Biochemist: The target is the retrovirus-related Pol polyprotein from transposon RE1 of Vitis, possibly just one domain of it.

Its sequence: MMTQIMSYNTAHEIWESLRRSFTSASQAHIMELRLHLQTIRKGGLSMLDYMLRICNICDNLIAIGELVLEQDQIMAILGGLGPEYNPFVVTITSRAEPISVEELQSHLMVFE

The starting antibody Fv: VH: QVQLVQSGSELKKPGASVKVSCKASEYTFTDRPMNWVKQAPGQGFEWMGWILYRSGKKTYAQGFTGRFVFSLDTSVSTAYLQISSLKAEDTATYYCANRYETYLDYWGQGTTVTVSS VL: DVVMTQTPPSLPVNPGEPASISCRSSQSLLDSEGTNVLHWYLQKPGQSPQLLIYKASNRFSGVPDRFSGSGSGTDFTLKISWVEAEDVGVYFCSQNLLGRSTFGGGTKLEIK

Where is the site?

Structural biologist: It spans target helices around Ser26 and Asp59 and a loop around Leu67. All structures and effects on binding here are computed, not measured. Numbering is sequential along each chain.

Biochemist: What happens with arginine in place of VH Pro33?

Structural biologist: The proline rests against target Ile62. This mutation is expected to hurt. The antibody cannot be placed reliably, perhaps because a long, charged side chain suits this nonpolar spot poorly.

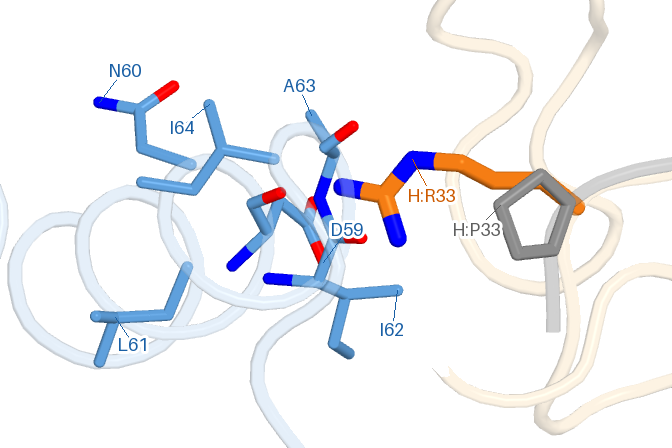
Arginine (orange) replacing VH Pro33 (gray), overlaid on the earlier pose, with target Asp59 through Ile64 (blue). Each close-up shows one of several predicted models, with close polar atoms joined by dashes; the text goes by what most predictions agree on, which may be fewer bonds.

Biochemist: And threonine in place of VL Asp31?

Structural biologist: The aspartate has no stable target contact, and predicted binding is essentially unchanged. Threonine only grazes target Gln27 and is not kept.

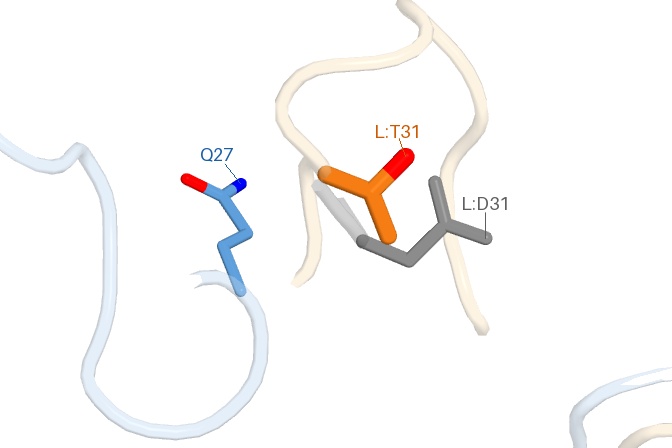
Threonine replacing VL Asp31, with target Gln27.

Biochemist: Leucine in place of VH Arg99?

Structural biologist: The arginine hydrogen-bonds to the backbone of target Ile62 and Ala63. The design underperforms in silico. Its placement is uncertain, plausibly because leucine's side chain cannot donate those bonds.

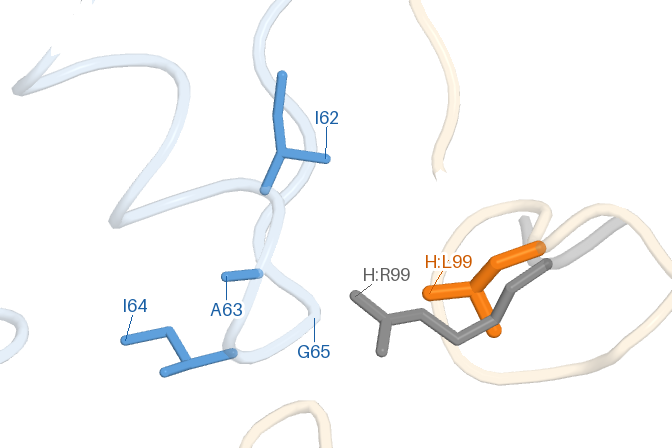
Leucine replacing VH Arg99, overlaid on the earlier pose, with target Ile62 and Ala63.

Biochemist: What about asparagine in place of VH Asp31, serine in place of VL Leu30 and threonine in place of VL Asp31?

Structural biologist: Only the VH aspartate reaches the target, brushing Ile62 and Val68. The trio performs about the same in silico, so the starting design stays. Asparagine also skims target Glu70 and Gln73, and serine target Thr23, apparently too lightly to matter.

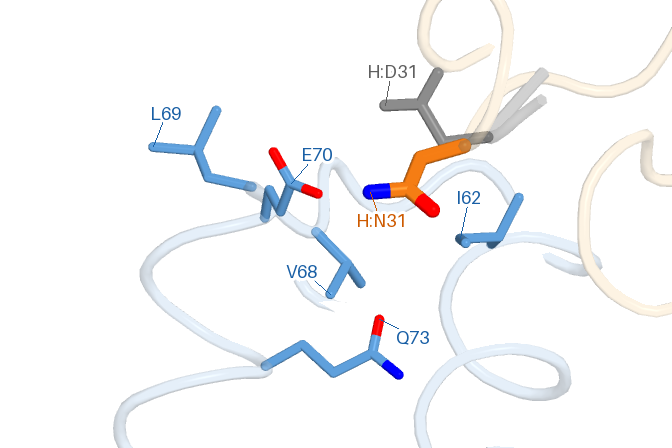
Asparagine replacing VH Asp31, with target Ile62, Val68, Glu70 and Gln73.

Biochemist: Phenylalanine in place of VH Ser55?

Structural biologist: The serine hydrogen-bonds to target Asp59. Replacing it is predicted to diminish binding. No dependable pose emerges; trading a hydroxyl for a bulky ring beside a carboxylate is the likely cost.

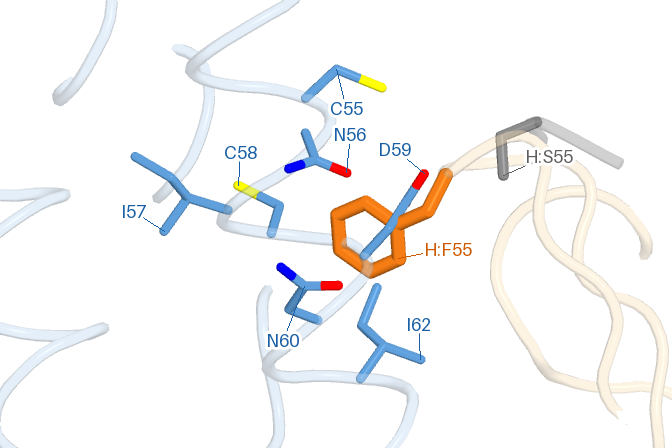
Phenylalanine replacing VH Ser55, overlaid on the earlier pose, with target Asn56, Asp59 and Asn60.

Biochemist: Asparagine in place of VH Asp31, threonine in place of VL Asp31 and glutamate in place of VL Leu98?

Structural biologist: The leucine lies against target Ser26, while the aspartates make little or no contact. This combination outperforms the start in silico and becomes the best design so far. Asparagine meets target Ile62 and hydrogen-bonds to the Val68 backbone, while glutamate brushes target Ser26, Ala63 and Ile64. VL Ser32 gains a hydrogen bond to target Gln27, and VH Thr102 leaves target Gly65. The earlier trio hints that glutamate matters, but no design isolates it.

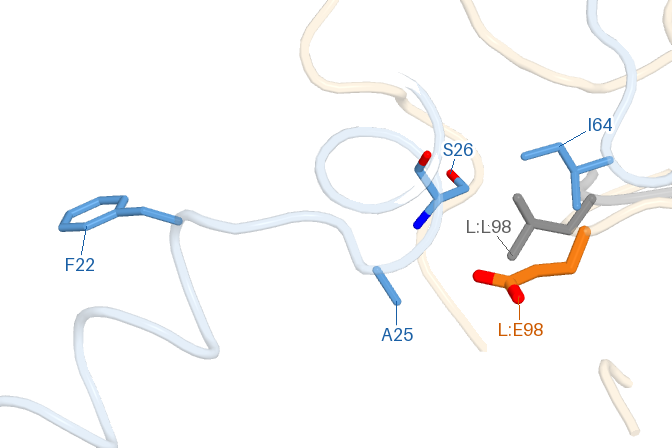
Glutamate replacing VL Leu98, with target Phe22, Ser26 and Ile64.

Biochemist: Glutamine in place of VH Glu101?

Structural biologist: The glutamate lightly contacts target Gly65 and Leu67. The mutation is expected to help and is carried forward. Glutamine settles against that leucine, probably because a neutral amide is easier to shield from water than a charge.

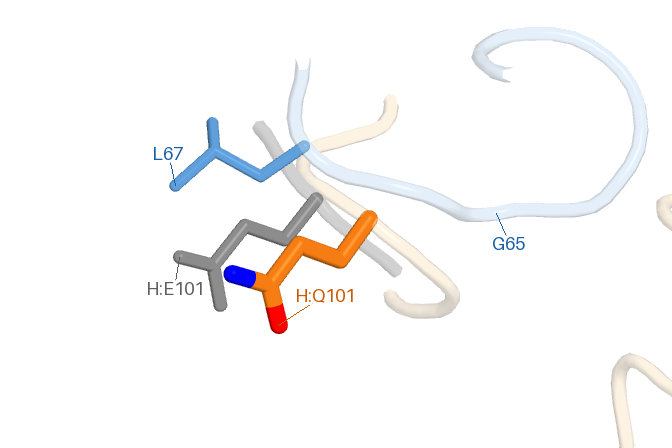
Glutamine replacing VH Glu101, with target Gly65 and Leu67.

Biochemist: How about threonine in place of VH Arg54, lysine in place of VL Glu33 and glycine in place of VL Glu98?

Structural biologist: The arginine forms a salt bridge with target Asp59 and a hydrogen bond with target Gln73. VL Glu33 sits near the like-charged target Glu66, and VL Glu98 by now hydrogen-bonds to target Ser26. Together the mutations are predicted to diminish binding and are dropped. In a shifted pose, threonine hydrogen-bonds to target Asp59, glycine grazes target Ile64 and VH Asn31 meets target Leu67. Lysine pairs with target Glu66 but approaches the positive target Arg34. The lost bonds may outweigh these gains.

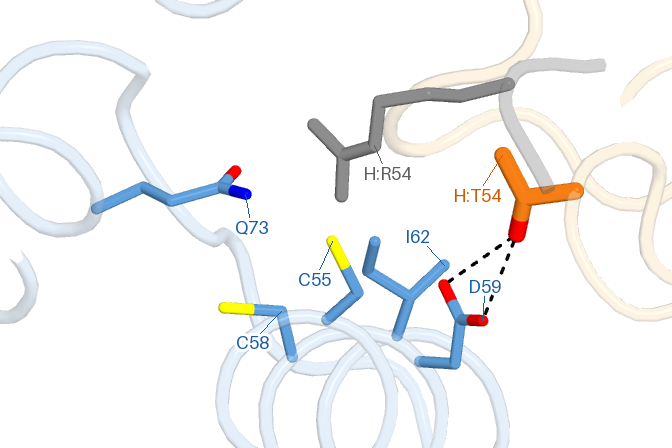
Threonine replacing VH Arg54, with target Asp59, Ile62 and Gln73.

Biochemist: Serine in place of VL Leu30, alone?

Structural biologist: The leucine has no lasting target contact. The mutation is expected to make little difference and is set aside. Serine only just reaches target Thr23.

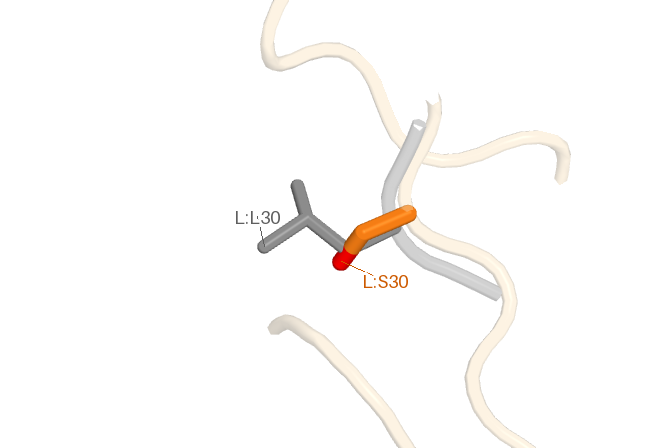
Serine replacing VL Leu30, with the earlier binder overlaid on the new pose and no target residue close enough to draw.

Biochemist: Alanine in place of VH Leu52?

Structural biologist: The leucine leans on target Asp59. This design underperforms the best design so far in silico. Alanine retains that contact, but presumably fills the space less well.

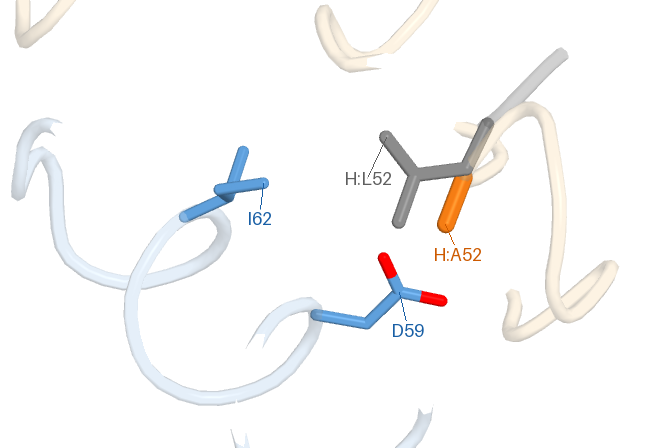
Alanine replacing VH Leu52, with target Asp59 and Ile62.

Biochemist: Lysine in place of VH Thr30, serine in place of VL Leu30 and glycine in place of VL Ala56?

Structural biologist: None of the old residues contacts the target consistently. The set is predicted to boost binding, and all three are kept. Lysine forms salt bridges with target Glu70 and Glu102, VH Arg54 also pairs with the latter, and VL Glu33 is no longer close to target Glu66. Serine and glycine make no stable contact, so charge pairing by lysine is the likeliest explanation, though it is not tested alone.

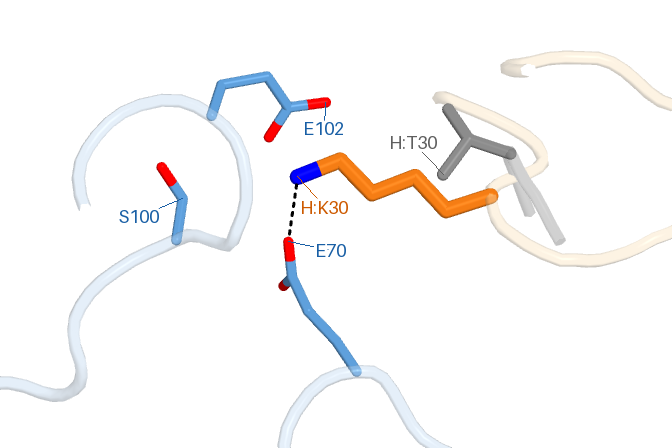
Lysine replacing VH Thr30, with target Glu70, Ser100 and Glu102.

Biochemist: Asparagine in place of VH Lys30, with glutamine in place of both VL Ser30 and VL Glu33?

Structural biologist: The lysine holds those salt bridges, the serine has no steady partner, and the glutamate skims target Gln27. These mutations are expected to hurt and are discarded. The pose moves, leaving asparagine brushing target Glu70, VL Gln30 brushing target Thr23 and VL Gln33 unengaged. Losing the positive charge is a plausible cause.

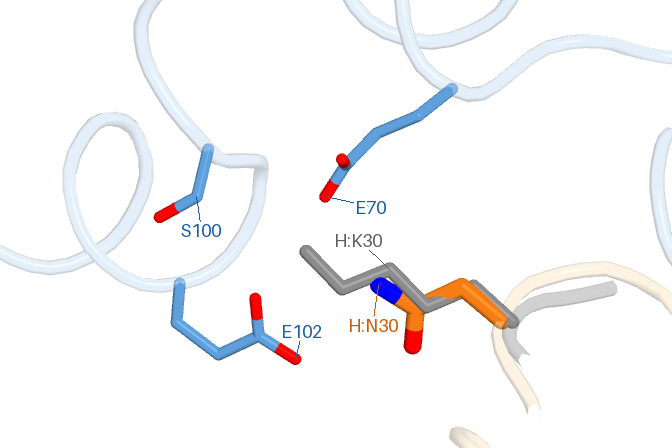
Asparagine replacing VH Lys30, with target Glu70, Ser100 and Glu102.

Biochemist: Tryptophan in place of VH Arg99?

Structural biologist: The arginine still bonds to the target backbone at Ile62 and Ala63. This mutation is predicted to diminish binding sharply. As with leucine, no reliable pose results, suggesting that the position needs arginine's flexible reach and hydrogen-bond donors.

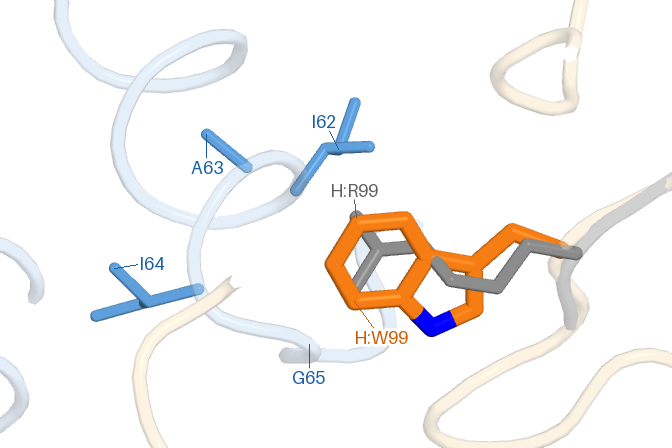
Tryptophan replacing VH Arg99, overlaid on the earlier pose, with target Ile62 and Ala63.

Biochemist: Valine in place of VH Pro33?

Structural biologist: The proline still sits against target Ile62. Valine outperforms it in silico and is kept. Its own contact with that isoleucine is faint, but the pose shifts: VH Asn31 meets target Leu67, while VH Arg54 lies against target Ile62 and switches its salt bridge from target Glu102 to Asp59. Unlike arginine, compact valine may let its neighbours settle more favorably.

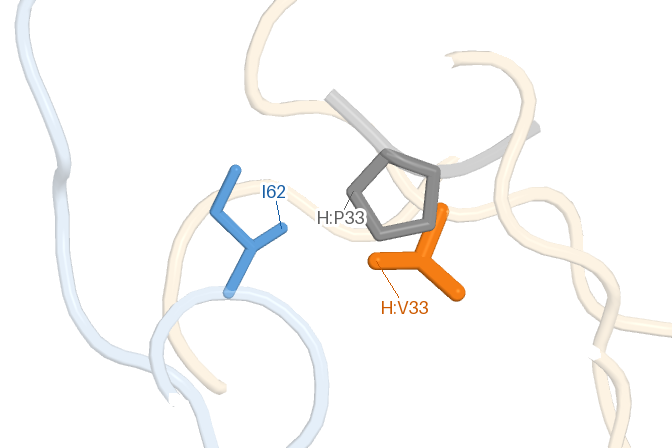
Valine replacing VH Pro33, with target Ile62.

Biochemist: Isoleucine in place of VH Leu52, phenylalanine in place of VH Tyr100 and leucine in place of VL Glu98?

Structural biologist: The VH residues contact target Asp59 and Leu67, respectively, and the glutamate now nestles against target Ser26 and His29, hydrogen-bonding to both. The design underperforms by a wide margin in silico. Both VH replacements keep their partners, but VL Leu98 merely rests on target Ser26. VH Arg54 leaves target Ile62, although VL Glu33 gains a hydrogen bond to target Gln27. Losing the bonds of VL Glu98 may be the main cost, but the VH mutations could contribute.

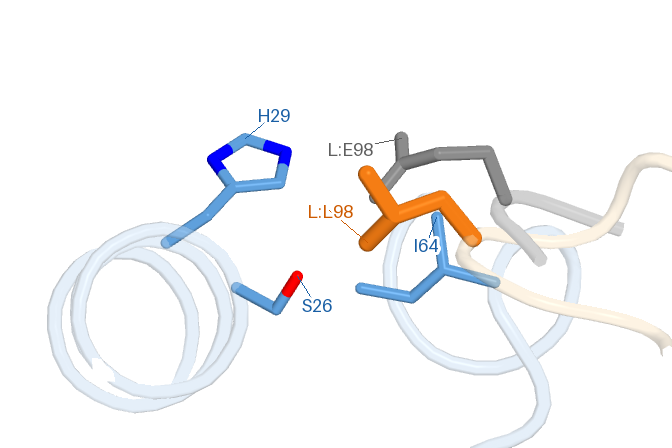
Leucine replacing VL Glu98, with target Ser26, His29 and Ile64.

Biochemist: Alanine in place of VH Met34?

Structural biologist: The methionine has no regular target contact. Predicted binding stays level, probably because alanine has none either, and methionine remains.

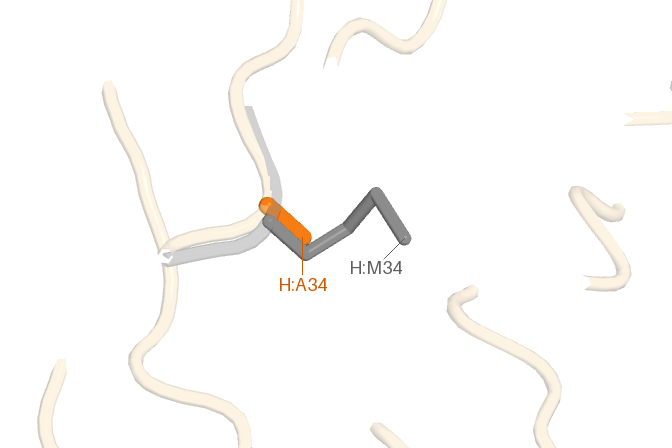
Alanine replacing VH Met34, with no target residue close enough to draw.

Biochemist: Which design is best overall?

Structural biologist: The one carrying VH Lys30, Asn31, Val33 and Gln101 with VL Ser30, Thr31, Gly56 and Glu98. It far outperforms the start in silico, and its interface is confidently predicted.

Its sequence: VH: QVQLVQSGSELKKPGASVKVSCKASEYTFKNRVMNWVKQAPGQGFEWMGWILYRSGKKTYAQGFTGRFVFSLDTSVSTAYLQISSLKAEDTATYYCANRYQTYLDYWGQGTTVTVSS VL: DVVMTQTPPSLPVNPGEPASISCRSSQSLSTSEGTNVLHWYLQKPGQSPQLLIYKGSNRFSGVPDRFSGSGSGTDFTLKISWVEAEDVGVYFCSQNLEGRSTFGGGTKLEIK

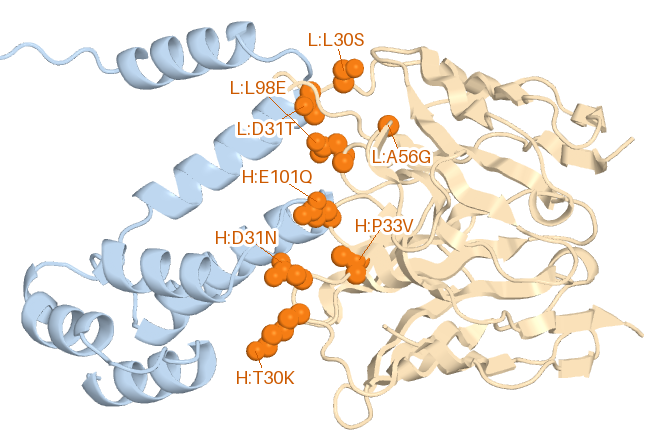
The final complex, with the target pale blue, the binder pale orange and side chains differing from the start as orange spheres.

Biochemist: What does this target want from a binder?

Structural biologist: The predictions favor polar anchors around a nonpolar patch. VH Arg99 bonds to the target backbone at Ala63, VH Arg54 and Ser55 engage target Asp59, and VH Lys57 bonds to target Asn60. Bulky VH Trp50, Leu52 and Tyr100 cover target Ala63, Asp59 and Leu67, supported by compact VH Val33 and neutral VH Gln101.

With less certainty, since they come from combined mutations, the predictions also favor positive VH Lys30 near target Glu70, the VH Asn31 amide by the target Val68 backbone, and VL Glu98 bonding to target Ser26 and His29. They argue against hydrophobic replacements for VH Arg99, a bulky ring at VH position 55, a long, charged residue at VH position 33, and trimming VH Leu52 to alanine.